The nanobody in this study covered a mixed surface on a methyltransferase FkbM domain-containing protein from Alphaproteobacteria. Hydrophobic side chains from the target's strands lay among polar loops rich in asparagine and lysine, with helices contributing to the site as well. All structures and binding effects described here came from computation, and none was measured.

Target sequence: MIKSFKEKYIKNLFFYHIYRYFKYKFRFFKSYGATGEDVLINKIFRKNNGFYVDVGALHPINGSLTYNLYKRGWVGINFDIIDENIRLLKLFRKYDQSINIAISSSSGKVNSYIFHPGSGLNTLEKKWADKWALNLKKNYLTKKVKKTTLTNILNKLKVNNHFDLLNIDVEGHEYEVLNGLDLKKFRPRIITVEIHVGKTEAIFKTSVFKYLKKNNYELISHYFHTSFFKAEEFIITEI

Starting nanobody: DVQLQASGGGSVQAGGSLRLSCVASQNTLNVFLVGWYRQVPGSQRERVALIMGENPVDAGSVEGRFTISRDNAKNSIYLQMNNLKPEDSAVYYCRANANNFYWGQGTQVTVSS

The two are predicted to dock like this:
């Protein structure tokens, strides 16, 4: 009796540890982002039905900071200057609205510099295009595109002033995107923005940082090239 | 905050149709996002169909069988469900607003074979 009970207890503990071994061995987080920053976004936002605005969306899955959210029931608006990218987003992100337009500090037309439709190097910034063309020995085409401000288009679409995530990855045009957004009215809870600096401490000197700080956003993380800003009124545990 | 009330559920045989309605207690439907979700007991709510903005984007019909619409004058959204299947049986909820999730009261849909 006592010996049989101890043997049964030891077996149960052994199988429990075997179960835990395989459970932890296969515990991992899927990432579709270029460097895994979408995993952090998933930890910040626990709810399964949020809303994002993605400026420079590029691809529905590859390099996307929002595809993990989309799979969790999130929806949003995707902006990209490349019509082919927008068609792909409409095909594979059916619950999102995807719009072929440039986002900037004003309305009108602007030159775009296009390496190829799926390129992460496409930009509105000639200096960026020239830099990458030289460094990578590649050519680009110049094409005029329509532009608007985030304030204008979010008002036209009747987007609520308080939404969850604003992602900005537009290869050098990030400040102009932010400058076209009335952050007194539109208060995304988290803003993710690419800031390219040689040293992390140089982030505090950028126009992007100064503008967001002025509008009561605080830097909570910088990971590789992606800076995470939180609205000061937002409390992460509220999600 | 605004209350949403879903109605129009019931029992129907496979291949049948139902039309769900959702009425807002205040003017919540002049917002960018409205939609329908469904939940089977023990599972998370899942997307069924959405309207984004004033123009429908792909409303996300289940296999093309469901059509969402909005009537701002009646403060209502609708879900037309055609060719219903037993796996469509669930509690259906309506939603409005991107910031705070305004879940409507659910309406039961039961599809028998």
């Amino acid at each position: 009796m006592i010996k049989s009970f101890k043997e049964k207890y030891i077996k149960n503990l052994f199988f429990y540890h075997i179960y835990r071994y395989f459970k932890y061995k296969f515990r991992f987080f899927k990432s579709y982002g270029a460097t895994g920053e979408d995993v952090l976004i998933n930890k910040i936002f626990r709810k399964n039905n949020g809303f994002y605005v993605d400026v420079g969306a590029l691809h529905p899955i590859n390099g996307s900071l929002t595809y993990n959210l989309y799979k969790r029931g999130w929806v949003g608006i995707n902006f990209d200057i490349i019509d082919e990218n927008i068609r792909l987003l409409k095909l594979f992100r059916k619950y999102d609205q995807s719009i072929n337009i440039a986002i900037s500090s004003s309305s009108g037309k602007v030159n775009s510099y296009i390496f190829h439709p799926g390129s992460g190097l496409n930009t509105l910034e000639k200096k960026w295009a020239d830099k990458w063309a030289l460094n990578l020995k590649k050519n680009y085409l110049t094409k005029k595109v329509k532009k608007t401000t985030l304030t204008n288009i979010l008002n036209k679409l009747k987007v609520n002033n308080h939404f969850d995530l604003l992602n900005i990855d537009v290869e050098g045009h990030e400040y102009e995107v932010l400058n076209g957004l009335d952050l007194k009215k539109f208060r995304p809870r988290i803003i993710t923005v690419e800031i390219h600096v040689g040293k992390t401490e140089a982030i505090f000197k950028t126009s992007v940082f100064k503008y967001l700080k002025k509008n009561n956003y605080e830097l909570i993380s910088h990971y590789f090239h992606t800076s995470f800003f939180k609205a000061e009124e937002f409390i992460i545990t509220e999600i | 905050d605004v209350q949403l009330q879903a109605s129009g559920g019931g029992s129907v045989q496979a291949g049948g149709s139902l039309r769900l309605s959702c009425v807002a207690s205040q003017n919540t439907l002049n917002v960018f996002l409205v939609g329908w979700y469904r939940q089977v007991p023990g599972s998370q709510r899942e997307r069924v169909a959405l309207i984004m903005g004033e123009n429908p984007v792909d409303a996300g019909s289940v296999e093309g069988r469901f059509t969402i619409s909005r009537d701002n004058a009646k403060n209502s959204i609708y879900l037309q469900m055609n060719n219903l299947k037993p796996e469509d049986s669930a509690v259906y909820y309506c939603r409005a607003n991107a910031n705070n999730f305004y879940w409507g009261q659910g309406t039961q849909v039961t599809v028998s074979s």

Residues are numbered sequentially along each chain, not by an antibody scheme. At the outset, the binder's Phe32 in CDR1 rested against the target's Phe51, Ile77, Gln97, Leu157 and Val159. CDR2 and the framework reached the target's Val75 and Tyr95, while CDR3 met its Asn49 and Asn160. Each trial was compared with the parent, the best design up to that point.

## Trial 1: E54Y

The predicted effect of E54Y, in CDR2, was negative. The binder's Glu54 had made no steady contact with the target, and the tyrosine variant could not be placed with confidence. An aromatic ring replaced a charge, but no lost contact explained the result.

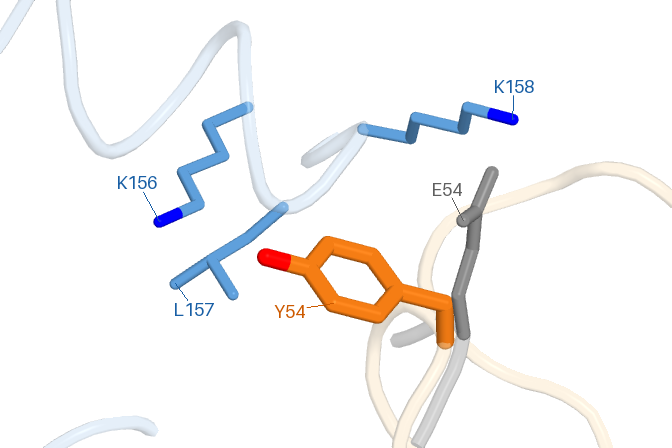
E54Y, laid onto the parent's pose near Lys156, Leu157 and Lys158, with the old side chain gray, the new one orange and target residues blue. Only one of the repeated predictions is pictured each time, with dashes for its possible hydrogen bonds; only those that persist from model to model count as bonds in the text.

## Trial 2: M52S

M52S was computed to be unfavorable. Met52 of CDR2 had packed against the target's Val75, whereas the serine variant had no reliable pose. A short, polar side chain probably could not cover the hydrophobic surface that methionine had reached.

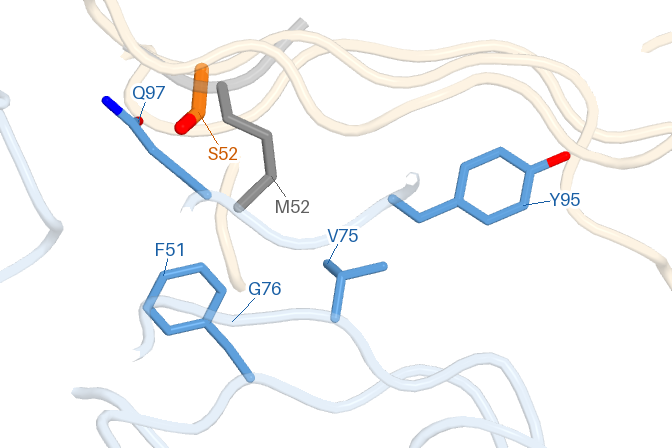
M52S, laid onto the parent's pose, with target residues Phe51, Val75, Tyr95 and Gln97.

## Trial 3: G53F

At the next CDR2 position, G53F had a negative predicted effect. Gly53 had lacked a steady target contact, and with phenylalanine the binding arrangement became uncertain. The ring may have been too bulky for this part of the loop.

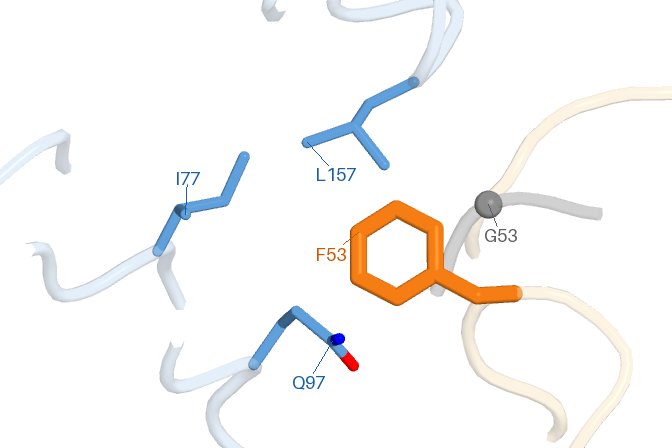
G53F beside the target's Ile77, Gln97 and Leu157.

## Trial 4: N99L

In CDR3, N99L was computed to be unfavorable. Asn99 had only brushed a polar patch that included the target's Asn160, His162 and Arg189, and the leucine variant gave no dependable pose. Leucine's side chain cannot form hydrogen bonds, which may have suited these neighbors poorly.

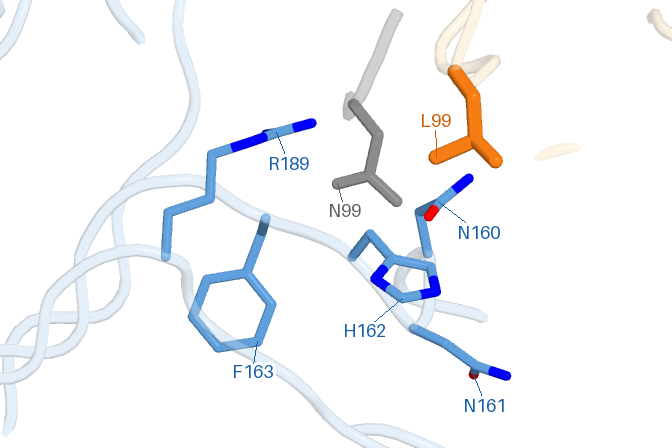
N99L with the target's Asn160, Asn161, His162 and Arg189.

## Trial 5: D58Y

For D58Y, in CDR2, the predicted effect was positive. Asp58 had grazed the target's Lys94 and Tyr95, while Tyr58 hydrogen-bonded to Lys94 through its own backbone. The binder's Asn99 also gained a hydrogen bond to the target's Arg189. Since the ring did not supply the new bond, it may have acted indirectly by altering how the loop sat. D58Y was carried forward.

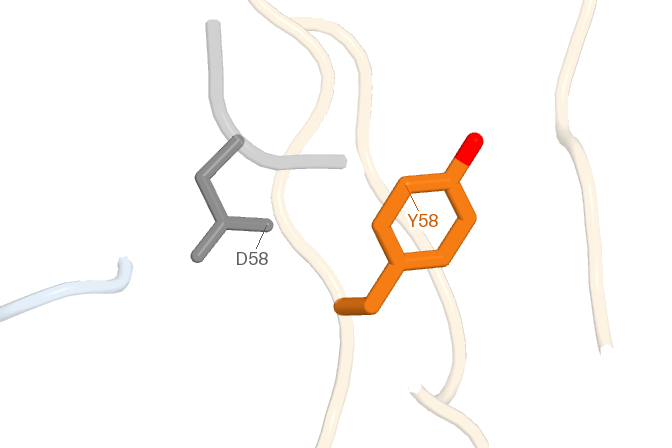
D58Y, with the old binder laid onto the new pose and no target residue close enough to be drawn.

## Trial 6: Y58E

The change Y58E was computed to be unfavorable. Glu58 made only glancing contact with the target's Lys94 and Tyr95, and the backbone bond was gone. The binder's Asn99 also lost its packing against the target's His162 and its bond to Arg189. Both acidic residues had now fared worse than tyrosine, suggesting that the nearby lysine did not make a negative charge useful here.

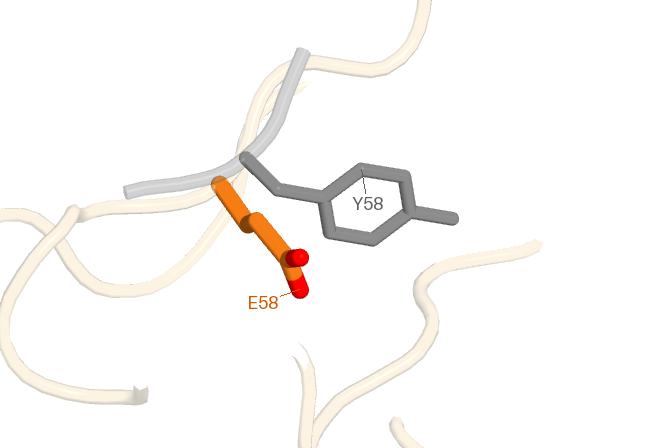
Y58E, with no target residue near enough to appear.

## Trial 7: G53D and Y58N

Together, G53D and Y58N had a strongly negative predicted effect. In the parent, Gly53 had just touched the target's Gln97 and Tyr58 had bonded to Lys94, but the variant had no trustworthy pose. Removing the tyrosine was a plausible cause, given the preceding trial, although the two CDR2 changes could not be separated.

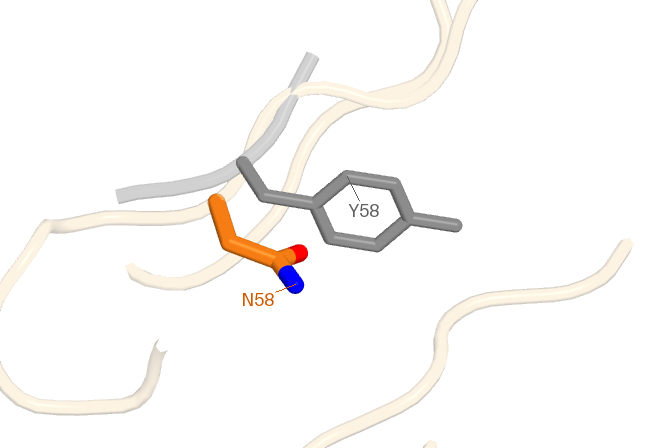
Y58N, with no target residue within drawing range.

## Trial 8: L50F

The predicted effect of L50F, in CDR2, was negative. Leucine and phenylalanine both packed against the target's Tyr95, so the larger ring found no new partner. The binder's Tyr37 gained a hydrogen bond to the backbone of the target's Gly73, and the bond to Arg189 passed from the binder's Asn99 to Asn100. These shifts did not clearly account for the outcome.

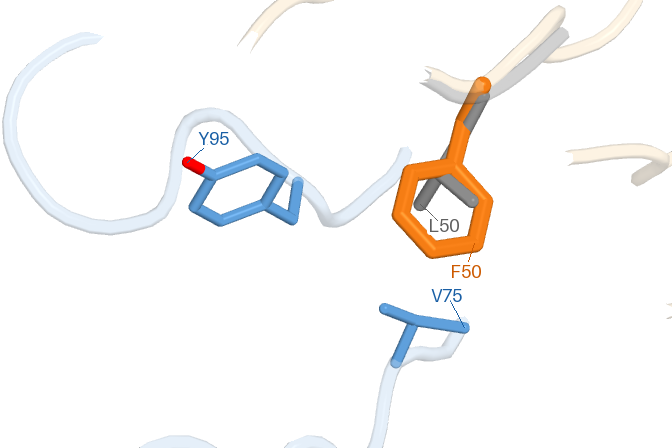
L50F next to the target's Val75 and Tyr95.

## Trial 9: M52L

M52L was computed to be favorable. Where methionine had leaned on the target's Val75, leucine packed against Tyr95 and Asp96. The binder's Tyr37 gained a bond to the target's Gly73 backbone, while Asn99 lost one to Arg189. Both shifts had also accompanied L50F, so they were unlikely to explain the gain alone. Leucine kept the hydrophobic bulk that serine lacked, and its branched shape may have fitted better than methionine's. The change entered the parent.

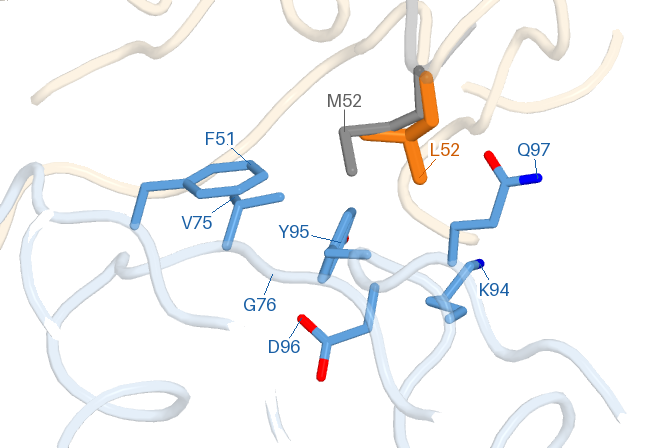
M52L among the target's Val75, Tyr95, Asp96 and Gln97.

## Trial 10: N99E and N100R

The CDR3 pair N99E and N100R had an essentially neutral predicted effect. Asn99 had hydrogen-bonded to the target's Asn160 and His162 and, through its backbone, to Arg189. Glu99 merely skimmed Asn160 and His162, and neither residue at position 100 made steady contact. The binder's Tyr37 lost its bond to Gly73, but Phe101 gained packing against the target's Gly50 and Phe51, which perhaps offset the losses. Neither change was kept.

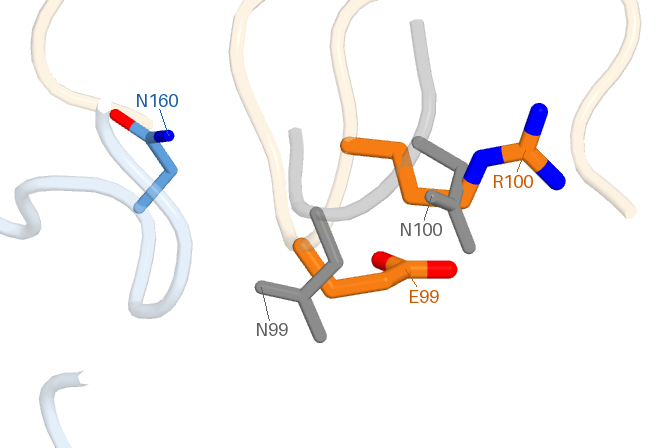
N99E and N100R near the target's Asn160, with the old binder laid onto the new pose.

## Trial 11: F101D

Also in CDR3, F101D had a positive predicted effect. Phe101 had held no steady target contact in the parent, and Asp101 only brushed the target's Asn49. The gains lay elsewhere: the binder's Leu33 packed against the target's Phe51, and the backbone of Ala98 bonded to the target's Asn160, although Tyr37 lost its bond to Gly73. Replacing an idle ring with a small polar group may have let neighboring residues settle. F101D was retained.

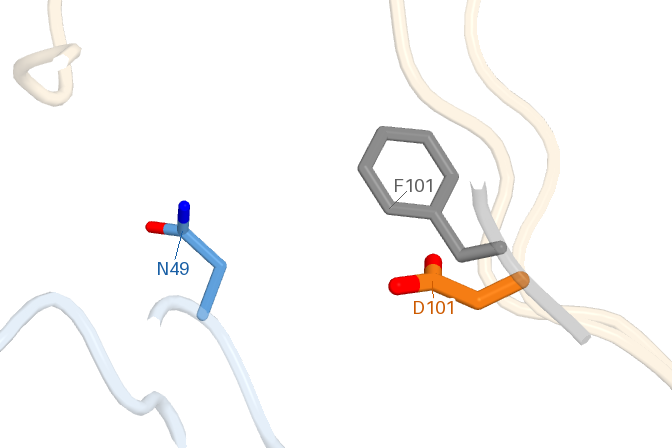
F101D beside the target's Asn49.

## Trial 12: V31T and G53D

The combination of V31T in CDR1 and G53D in CDR2 was computed to be favorable. Val31 had grazed the target's Lys158, whereas threonine, similar in shape but bearing a hydroxyl, hydrogen-bonded to that residue's backbone. Gly53 had lightly touched the target's Gln97, and Asp53 packed against Leu157. Neither change could be credited alone, but aspartate was evidently tolerated in this setting, which strengthened the suspicion against Y58N in trial 7. Both were carried forward.

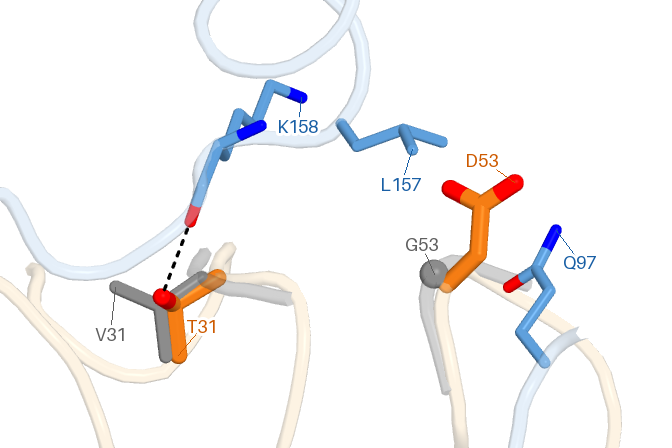
V31T and G53D with the target's Gln97, Leu157 and Lys158.

## Trial 13: V57Y

For V57Y, in CDR2, the predicted effect was strongly negative. Val57 had packed against the target's Lys94 and Tyr95, but tyrosine kept only the Lys94 contact. The compact valine probably fitted against Tyr95 in a way that the long aromatic side chain could not.

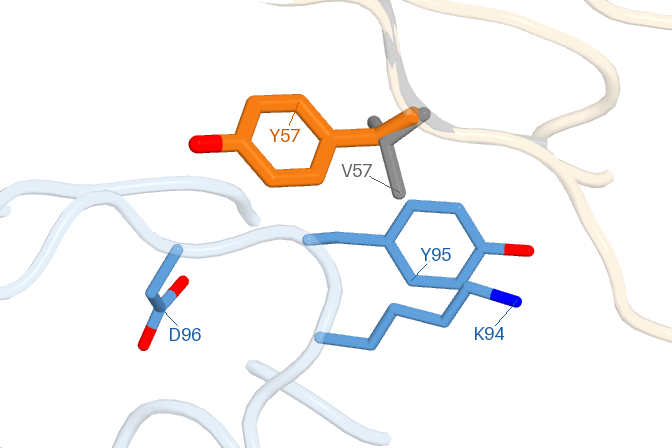
V57Y near the target's Lys94, Tyr95 and Asp96.

## Trial 14: N30Y and Y58K

N30Y in CDR1, combined with Y58K in CDR2, was computed to be highly unfavorable. Asn30 had rested against the target's Lys158, and Tyr58 had bonded to Lys94. The variant could not be positioned reliably. Either change might have been responsible, though every variant that replaced Tyr58 had fared worse than its parent.

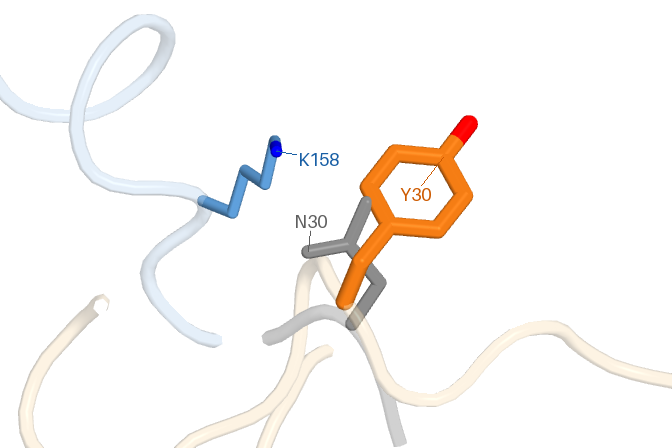
N30Y, laid onto the parent's pose beside the target's Lys158.

## What the target favored

The best design was that of trial 12, carrying V31T, M52L, G53D, D58Y and F101D. It was predicted to bind far better than the starting nanobody, with a confidently modelled interface.

Final nanobody: DVQLQASGGGSVQAGGSLRLSCVASQNTLNTFLVGWYRQVPGSQRERVALILDENPVYAGSVEGRFTISRDNAKNSIYLQMNNLKPEDSAVYYCRANANNDYWGQGTQVTVSS

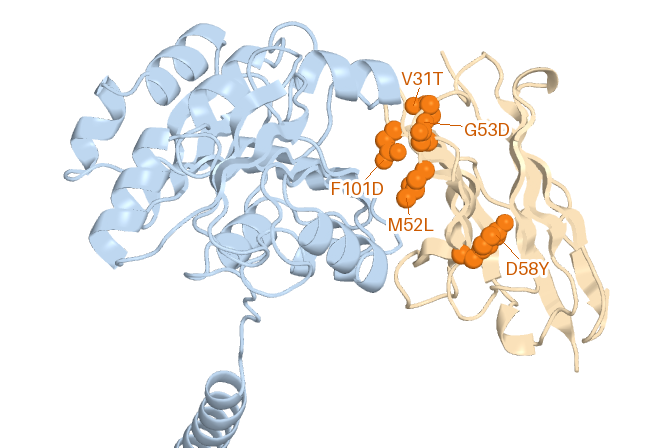
The whole final complex, with the target pale blue, the binder pale orange and side chains that differ from the start shown as orange spheres.

The modelled interface rested on the binder's Phe32 and Leu33, which covered the hydrophobic patch around the target's Phe51, Val75 and Ile77. Phe32 also paired its backbone with that of the target's Lys158. From the framework, Arg47 bonded to the backbones of the target's Tyr70 and Trp74, and Gln44 to its Asn48. The binder's Tyr37, Arg95 and Trp103 gathered around the target's Asn49. These positions were never varied, so their importance was inferred from contacts alone.

Among the binder positions tested, the predictions favored aliphatic side chains facing the target's Tyr95: leucine at 50 and 52 and valine at 57. They also favored tyrosine at 58, a small acidic residue at 101 and, as a pair, threonine at 31 with aspartate at 53. They argued against aromatic rings at 50, 53, 54 and 57, serine at 52, leucine at 99 and giving up Tyr58.